Target, a TlpA family protein disulfide reductase from Gammaproteobacteria: MRKPLKPMLRPAALLFGLTLILAPTLTQAKPPLAVGDPAPDFSVQTLDGKTLQLSELIGKKPVYLKFWATWCSYCKAEMPYLQSVYEQPGEPVQVLSVNVGINDSVANIHQLFKTGGYSMPTTFDQNGALTAAYGVVGTPTHILIDRDGRVAYRTFLLTDQLENIVADWSQQEDKQ

Starting design, a 79-residue minibinder: DKKILKKILFLLLNIMHPLQEILFEMMMKATDEEDKKQIQQIMSPLWKTRRAIQTVIDDLDNDDDDDDDEIIIFFFFFL

Modelled complex:
């Protein structure tokens, strides 16, 4: 009578917990980080062991953040463009690839990069702090940060406008 | 069993992934900013739920205690 319900309660509790989590959260949405806002500072370790800190780049060069995951088909289709920005002579735009750390791993990143021939600086956002600070609620998300440390553009999918801003920045940085 | 729970949590993430993708596509197709805001209001809690599930998965890998059931029950009560 009650014994069969107890063995099945743990899987049902997980399903109920998922349902409860989704239902009450509809009222707490916050706007994402907007164009013109100061970009939140960060200090992250890239997979090759280097430290990258946004505040050290302010006044020096703009920054291109891409939030992605290996299971994200749109993200993977866009990776050759991000690599091409990183490969520009003199690195006029600082690229940082941010894996969102959901259902993913450093090993998955290494395998994807080996297969695709990618080498851009990458961090694994295991605790989700960088993703949360930038108001990311889906992948891909592209965020451009100008030399003054302000958000210059953000978009989910790659756009012509993003490419134009990056191209303009690359020309300006090359002449300096 | 921690291994079985971990597998179930990964299964939940895999189920939630297509839902997040559908919401993402709906947001990209929307032409009205009010519609985009409404879709993002749904996307945000779904994203936070996926993050919370990942945090529990990570804690199962690092937990030296046998109080895993208490932690999971706490999540269900306060999420």
């Amino acid at each position: 009578m009650r014994k069969p319900l107890k063995p099945m309660l743990r899987p049902a509790a997980l399903l109920f917990g998922l349902t409860l989590i989704l239902a009450p959260t509809l009222t707490q949405a916050k706007p994402p980080l907007a164009v013109g806002d100061p970009a939140p500072d960060f200090s992250v370790q890239t997979l090759d062991g280097k430290t990258l800190q946004l505040s050290e780049l302010i006044g020096k060069k703009p920054v291109y953040l891409k939030f992605w995951a290996t299971w994200c088909s749109y993200c993977k289709a866009e990776m050759p463009y991000l690599q091409s920005v990183y490969e520009q002579p003199g690195e006029p735009v600082q690229v940082l690839s941010v894996n969102v750390g959901i259902n993913d791993s450093v090993a998955n990143i290494h395998q994807l990069f080996k297969t695709g021939g990618y080498s851009m600086p990458t961090t694994f956002d295991q605790n989700g702090a960088l993703t949360a600070a930038y108001g990311v609620v889906g992948t891909p998300t592209h965020i451009l940060i100008d030399r003054d440390g302000r958000v210059a553009y953000r978009t989910f999918l790659l756009t012509d406008q993003l490419e134009n801003i990056v191209a303009d920045w690359s020309q300006q940085e090359d002449k300096q | 069993d921690k291994k079985i729970l971990k597998k179930i949590l990964f299964l939940l993430l895999n189920i939630m992934h297509p839902l997040q993708e559908i919401l993402f596509e709906m947001m990209m197709k929307a032409t009205d900013e009010e519609d985009k805001k409404q879709i993002q209001q749904i996307m945000s809690p779904l994203w936070k739920t996926r993050r919370a599930i990942q945090t529990v998965i990570d804690d199962l890998d690092n937990d030296d205690d046998d109080d895993d059931d208490e932690i999971i029950i706490f999540f269900f009560f306060f999420l």

The site consisted mostly of target loops. Binder helix 1 ran from target Asn103 past Trp71 to a hydrophobic patch around Tyr74, Pro140, Phe156 and Leu157. Helix 2 covered the target loops carrying Val100 to Asn103 and Val136 to Thr139. All structures and effects described here were computed, not measured by experiment. Each variant was made by mutating the current lead, initially the starting design.

## Variant 1: positions 28, 46, 51 and 76

With methionine 28 to alanine, leucine 46 to tryptophan, arginine 51 to lysine and phenylalanine 76 to tyrosine, computed binding went down. The binder could not be placed reliably. Its Met28 had touched target Leu157, and its Arg51 had hydrogen-bonded to the target backbone at Val100 and Gly101. Alanine's shorter reach and lysine's poorer capacity for hydrogen bonds may have mattered, but neither was isolated.

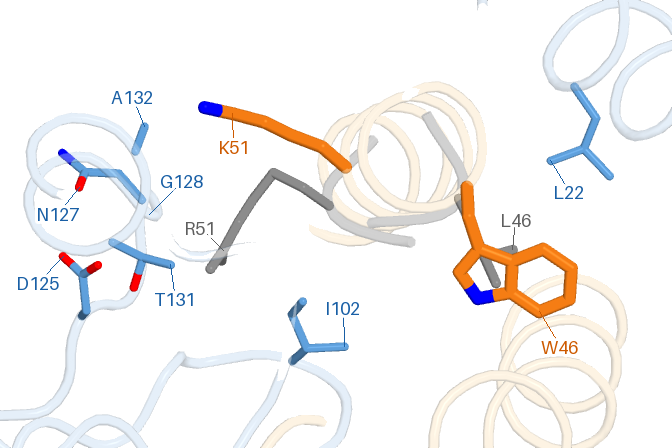
Arginine 51 to lysine and leucine 46 to tryptophan are overlaid on the earlier pose, with old side chains gray, new ones orange and target residues, including Ile102 and Gly128, blue. Only one of the repeated predictions is pictured each time, with dashes for its possible hydrogen bonds; the description keeps to bonds found in a majority of the models.

## Variant 2: position 76

Phenylalanine 76 to leucine left computed binding about the same. Neither side chain at this helix 3 position made lasting contact with the target, and the mutation was not kept.

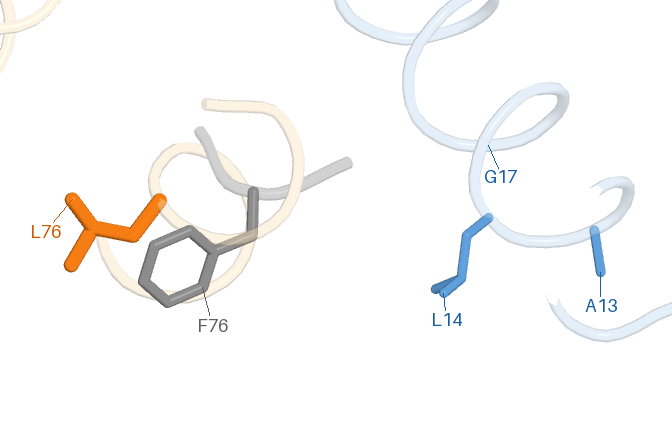
Phenylalanine 76 to leucine is shown with target Ala13, Leu14 and Gly17.

## Variant 3: positions 13, 21, 46 and 54

This variant combined leucine 13 to glutamate, glutamate 21 to lysine, leucine 46 to histidine and glutamine 54 to valine, and computed binding went down. No dependable complex emerged. Binder Gln54 had rested on target Ile102 and hydrogen-bonded to the Asn103 backbone, a bond valine's side chain cannot make. The altered charges on helix 1 may also have contributed.

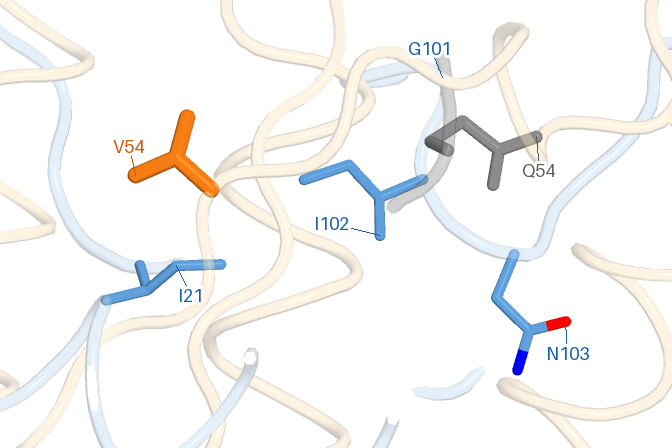
Glutamine 54 to valine is overlaid on the earlier pose beside target Gly101, Ile102 and Asn103.

## Variant 4: position 76

Phenylalanine 76 to valine made no appreciable difference to computed binding and was not retained. The position again lay outside the interface, although binder Gln20 lost its hydrogen bond to the backbone of target Val137.

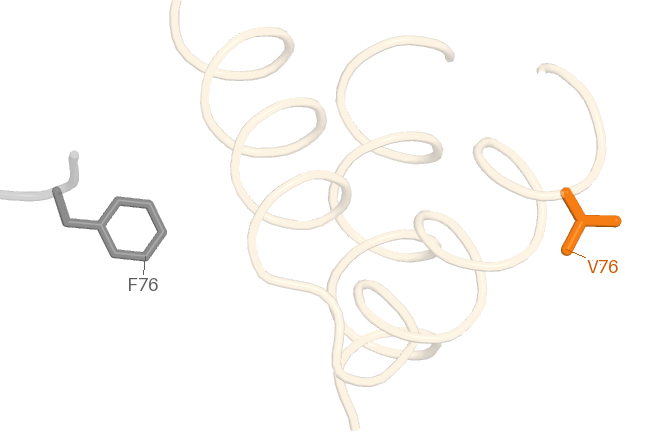
Phenylalanine 76 to valine is shown with the old binder overlaid on the new pose and no target residue nearby.

## Variant 5: positions 41, 51, 58 and 76

After glutamine 41 to aspartate, arginine 51 to alanine, aspartate 58 to glycine and phenylalanine 76 to leucine, computed binding went down. The binder's placement became uncertain. Leu76 had been neutral alone, which pointed to the helix 2 mutations. Alanine could not reproduce the hydrogen bonds from Arg51 to the target backbone, and glycine may have loosened the helix.

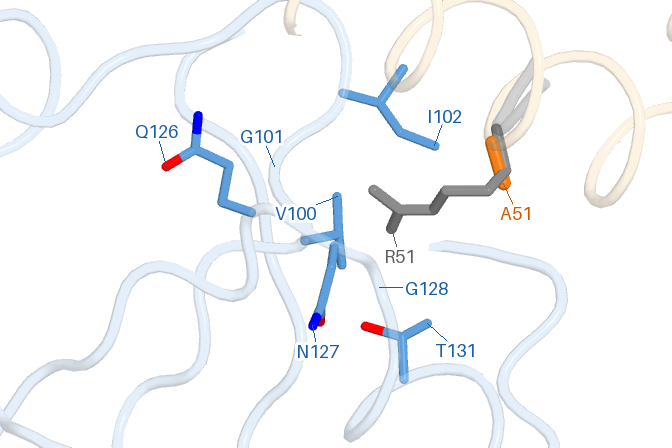
Arginine 51 to alanine is overlaid on the earlier pose near target Val100, Gly101, Ile102 and Gly128.

## Variant 6: positions 43 and 50

Methionine 43 to phenylalanine and arginine 50 to methionine sent computed binding sharply up. Both original helix 2 residues had only grazed the target. Now Phe43 lay against target Gly138 and Phe156, and Met50 against target Trp71 and Ile102. A flat ring can sit closely over glycine, and methionine probably suited those nonpolar neighbours better than charged arginine did.

The binder also shifted. Among other changes, its Glu21 gained packing with target Trp71 and Cys72, and its His17 a hydrogen bond to target Asn103, while its Gln20 lost the bond to target Val137. The shares of the two mutations were not separated, and both entered the current lead.

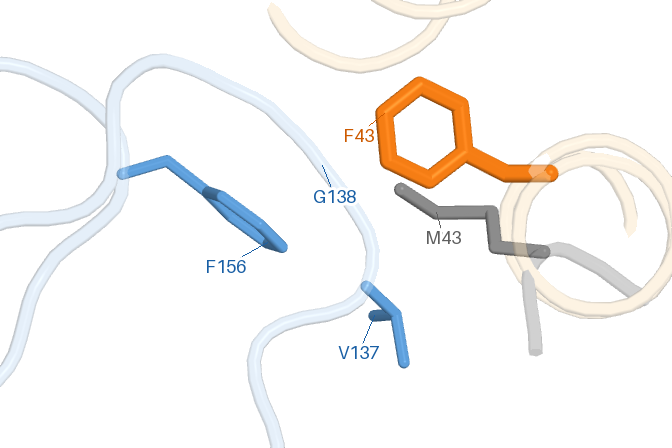
Methionine 43 to phenylalanine is shown with target Val137, Gly138 and Phe156.

## Variant 7: positions 10 and 43

When phenylalanine 10 to tryptophan was paired with phenylalanine 43 to leucine, computed binding went down. Position 10 only brushed target Asn103 with either ring, whereas Leu43 lost the packing against target Gly138 and Phe156. The binder moved, and its Asp58 lost a hydrogen bond to target Gln126. Removal of the ring at 43 seemed the likelier cause.

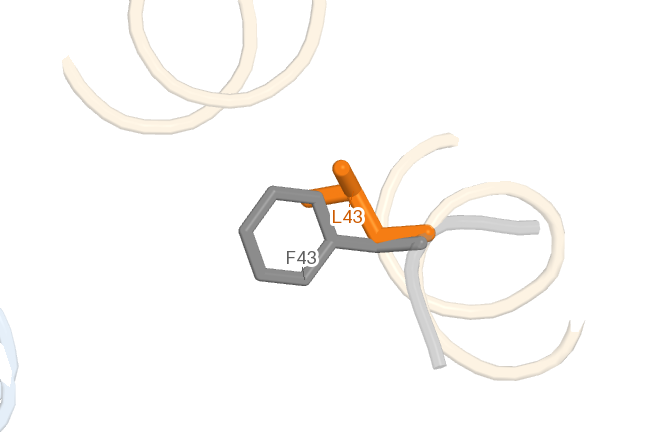
Phenylalanine 43 to leucine is shown with the old binder overlaid on the new pose and no target residue close enough to draw.

## Variant 8: positions 21, 24, 47 and 54

Glutamate 21 to leucine, phenylalanine 24 to methionine, tryptophan 47 to valine and glutamine 54 to isoleucine drove computed binding far down. No reliable placement was found. In the current lead, Phe24 occupied the target's Tyr74 and Phe156 patch, Trp47 lay between target Ile102 and Val137, and Glu21 and Gln54 hydrogen-bonded to target Ser73 and Asn103, respectively. Losing these aromatic and polar groups together probably removed too much of the interface.

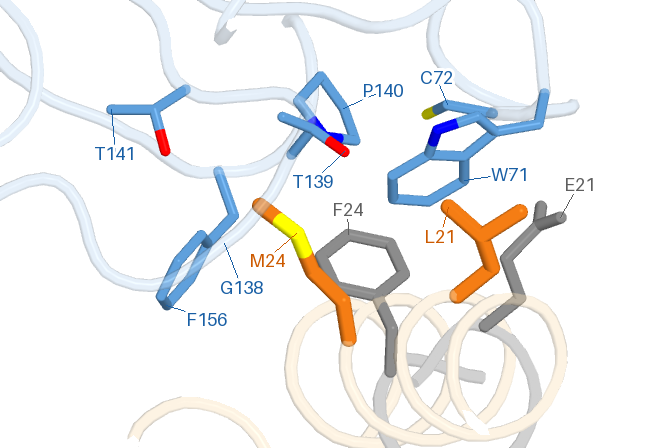
Phenylalanine 24 to methionine and glutamate 21 to leucine are overlaid on the earlier pose near target Trp71, Cys72, Pro140 and Phe156.

## Variant 9: positions 24 and 78

With phenylalanine 24 to tyrosine and phenylalanine 78 to arginine, computed binding held roughly steady. Tyr24 kept the ring's packing and added a hydrogen bond to the backbone of target Leu157, while position 78 stayed off the interface. The binder shifted, gaining some contacts and losing others, so the effects may have cancelled. Neither mutation was carried forward.

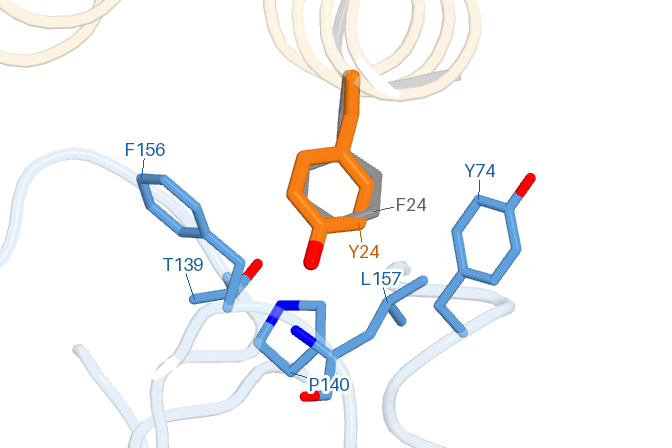
Phenylalanine 24 to tyrosine is shown among target Tyr74, Pro140, Phe156 and Leu157.

## Variant 10: position 21

Glutamate 21 to aspartate brought computed binding down. Glu21 had packed against target Trp71 and Cys72 and hydrogen-bonded to both the backbone and side chain of Ser73. Asp21 kept only the side-chain bond. Since the charge was unchanged, glutamate's longer reach appeared to matter.

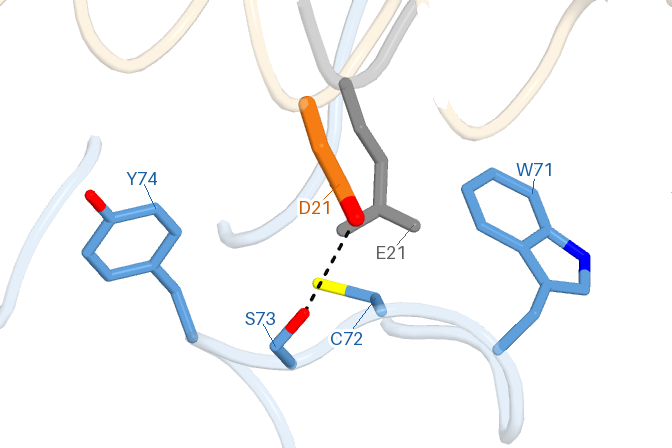
Glutamate 21 to aspartate is shown beside target Trp71, Cys72, Ser73 and Tyr74.

## Variant 11: position 47

On mutation of tryptophan 47 to phenylalanine, computed binding went up. The smaller ring still touched target Val100, Ile102, Val137 and Gly138 and gained Thr131, while giving up Thr139 and a hydrogen bond to the Val136 backbone. Binder Ser44 also settled against target Val137. A better fit in this largely nonpolar pocket may have outweighed the lost bond. This variant became the current lead.

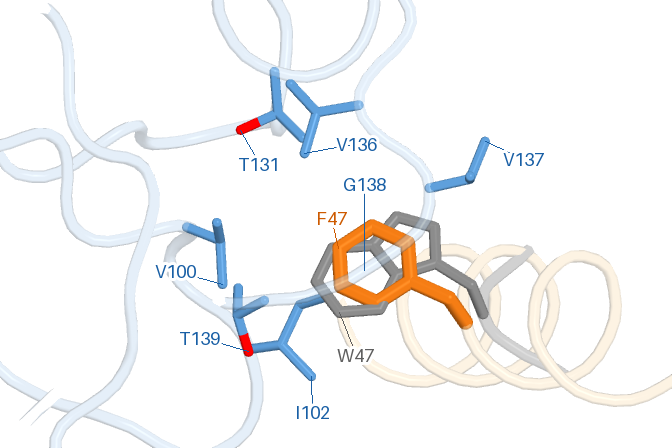
Tryptophan 47 to phenylalanine is shown among target Val100, Ile102, Thr131, Val136 and Val137.

## Variant 12: position 21

Glutamate 21 to aspartate was repeated alongside Phe47, and computed binding went down again. This time Asp21 touched target Ser73 and bonded to both its backbone and side chain, but still lost Trp71 and Cys72. That packing, absent from both aspartate variants, was a plausible source of glutamate's advantage.

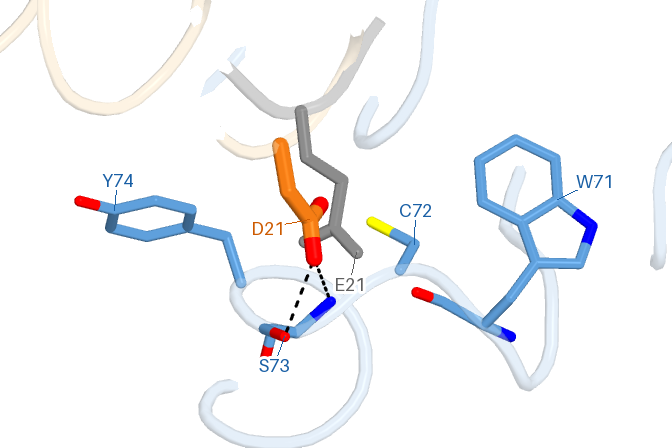
Glutamate 21 to aspartate is shown with target Trp71 through Tyr74.

## Variant 13: positions 24 and 51

Phenylalanine 24 to tyrosine together with arginine 51 to isoleucine took computed binding steeply down. Tyr24 retained its packing and bonded to the target backbone at Pro140 and Leu157. Ile51 still touched target Ile102 but lost Gly128 and the hydrogen bond to the Val100 backbone. Binder Phe43 also lost contact with target Phe156. Tyrosine had been tolerated in variant 9, so arginine's removal was the likelier cause, although the backgrounds differed.

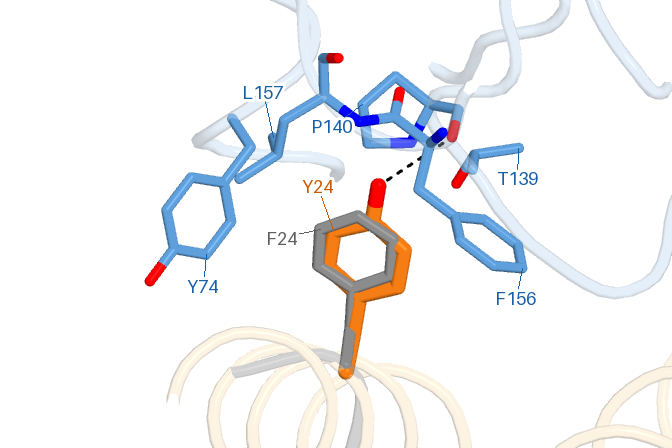
Phenylalanine 24 to tyrosine is shown near target Tyr74, Pro140, Phe156 and Leu157, with the old binder overlaid on the new pose.

## Variant 14: position 13

With leucine 13 to histidine alone, computed binding went down by a large margin. Both side chains lay against target Asn103, but binder Asn14 lost its hydrogen bond to that residue. Binder Glu21 also lost its packing on target Trp71 and its bond to the Ser73 side chain. The rigid, polar ring may have disturbed the seating of helix 1.

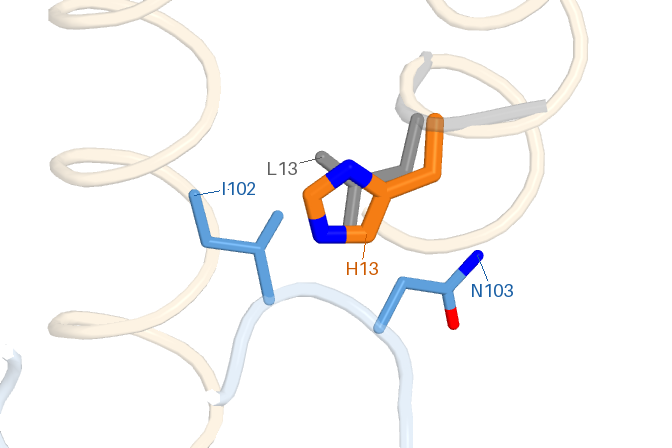
Leucine 13 to histidine is shown beside target Ile102 and Asn103, with the old binder overlaid on the new pose.

## Variant 15: positions 27 and 28

Methionine 27 to leucine was combined with methionine 28 to aspartate, and computed binding went down. Both methionines had rested on target Phe156. Leu27 scarcely reached it, and Asp28 kept only its contact with target Leu157. Shorter side chains and a charge probably suited this hydrophobic patch poorly, despite new hydrogen bonds from binder Gln20 to target Thr139.

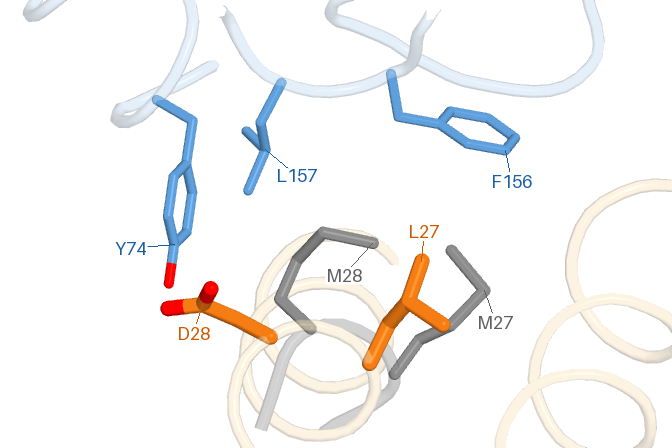
Methionine 28 to aspartate and methionine 27 to leucine are shown with target Tyr74, Phe156 and Leu157.

## Variant 16: positions 1, 17, 35 and 44

After aspartate 1 to glycine, histidine 17 to serine, aspartate 35 to asparagine and serine 44 to threonine, computed binding went up. Ser17 preserved the contact with target Trp71 and the hydrogen bond to Asn103, Thr44 stayed on target Val137, and positions 1 and 35 remained off the interface. The backbone of binder Leu13 gained a bond to target Asn103, and binder Gln20 replaced Glu21 against target Trp71. The smaller serine may have let helix 1 sit closer, but the contacts did not single out a cause. All four mutations were kept.

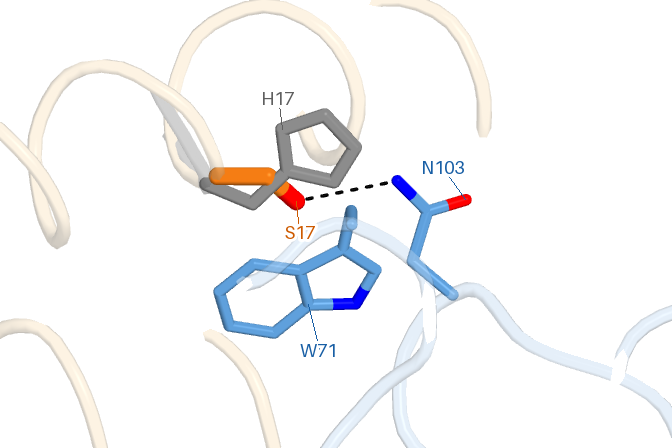
Histidine 17 to serine is shown with target Trp71 and Asn103.

## The final design and the target's preferences

Variant 16 was the best design overall, with computed binding far above the start and a confidently predicted interface. It carried Gly1, Ser17, Asn35, Phe43, Thr44, Phe47 and Met50.

Final sequence: GKKILKKILFLLLNIMSPLQEILFEMMMKATDEENKKQIQQIFTPLFKTMRAIQTVIDDLDNDDDDDDDEIIIFFFFFL

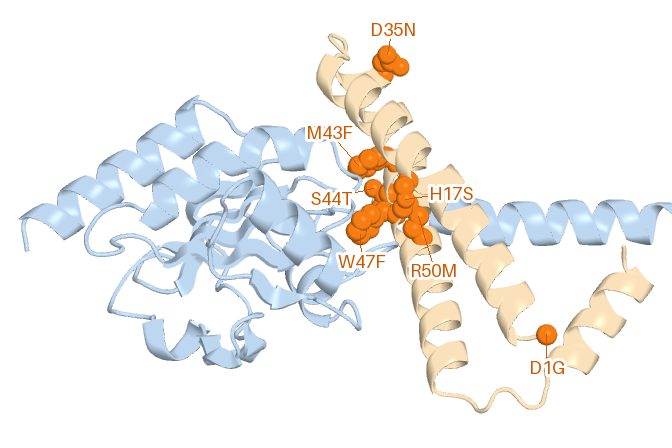
The final complex is shown with the target pale blue, the binder pale orange and side chains that differ from the start as orange spheres.

The predictions favored a hydrophobic centre shared by two binder helices. On helix 2, this meant Phe43 over target Gly138 and Phe156, phenylalanine rather than tryptophan at 47 between target Ile102 and Val137, and Met50 against target Trp71 and Ile102. On helix 1, an aromatic ring at 24 and methionines at 27 and 28 covered the target's Phe156 and Leu157 patch.

Around that centre, the favored designs kept polar side chains of suitable reach: Glu21 for target Ser73, Arg51 for the target Val100 backbone, and Asn14, Ser17 and Gln54 for target Asn103. The predictions disfavored histidine at binder position 13 and aspartate at 21, each tested alone. Combined mutations also argued, less directly, against replacing binder Arg51, shrinking Phe43 or putting aspartate at 28. Changes on helix 3 brought no computed benefit, and extra hydrogen bonds did not reliably raise predicted binding.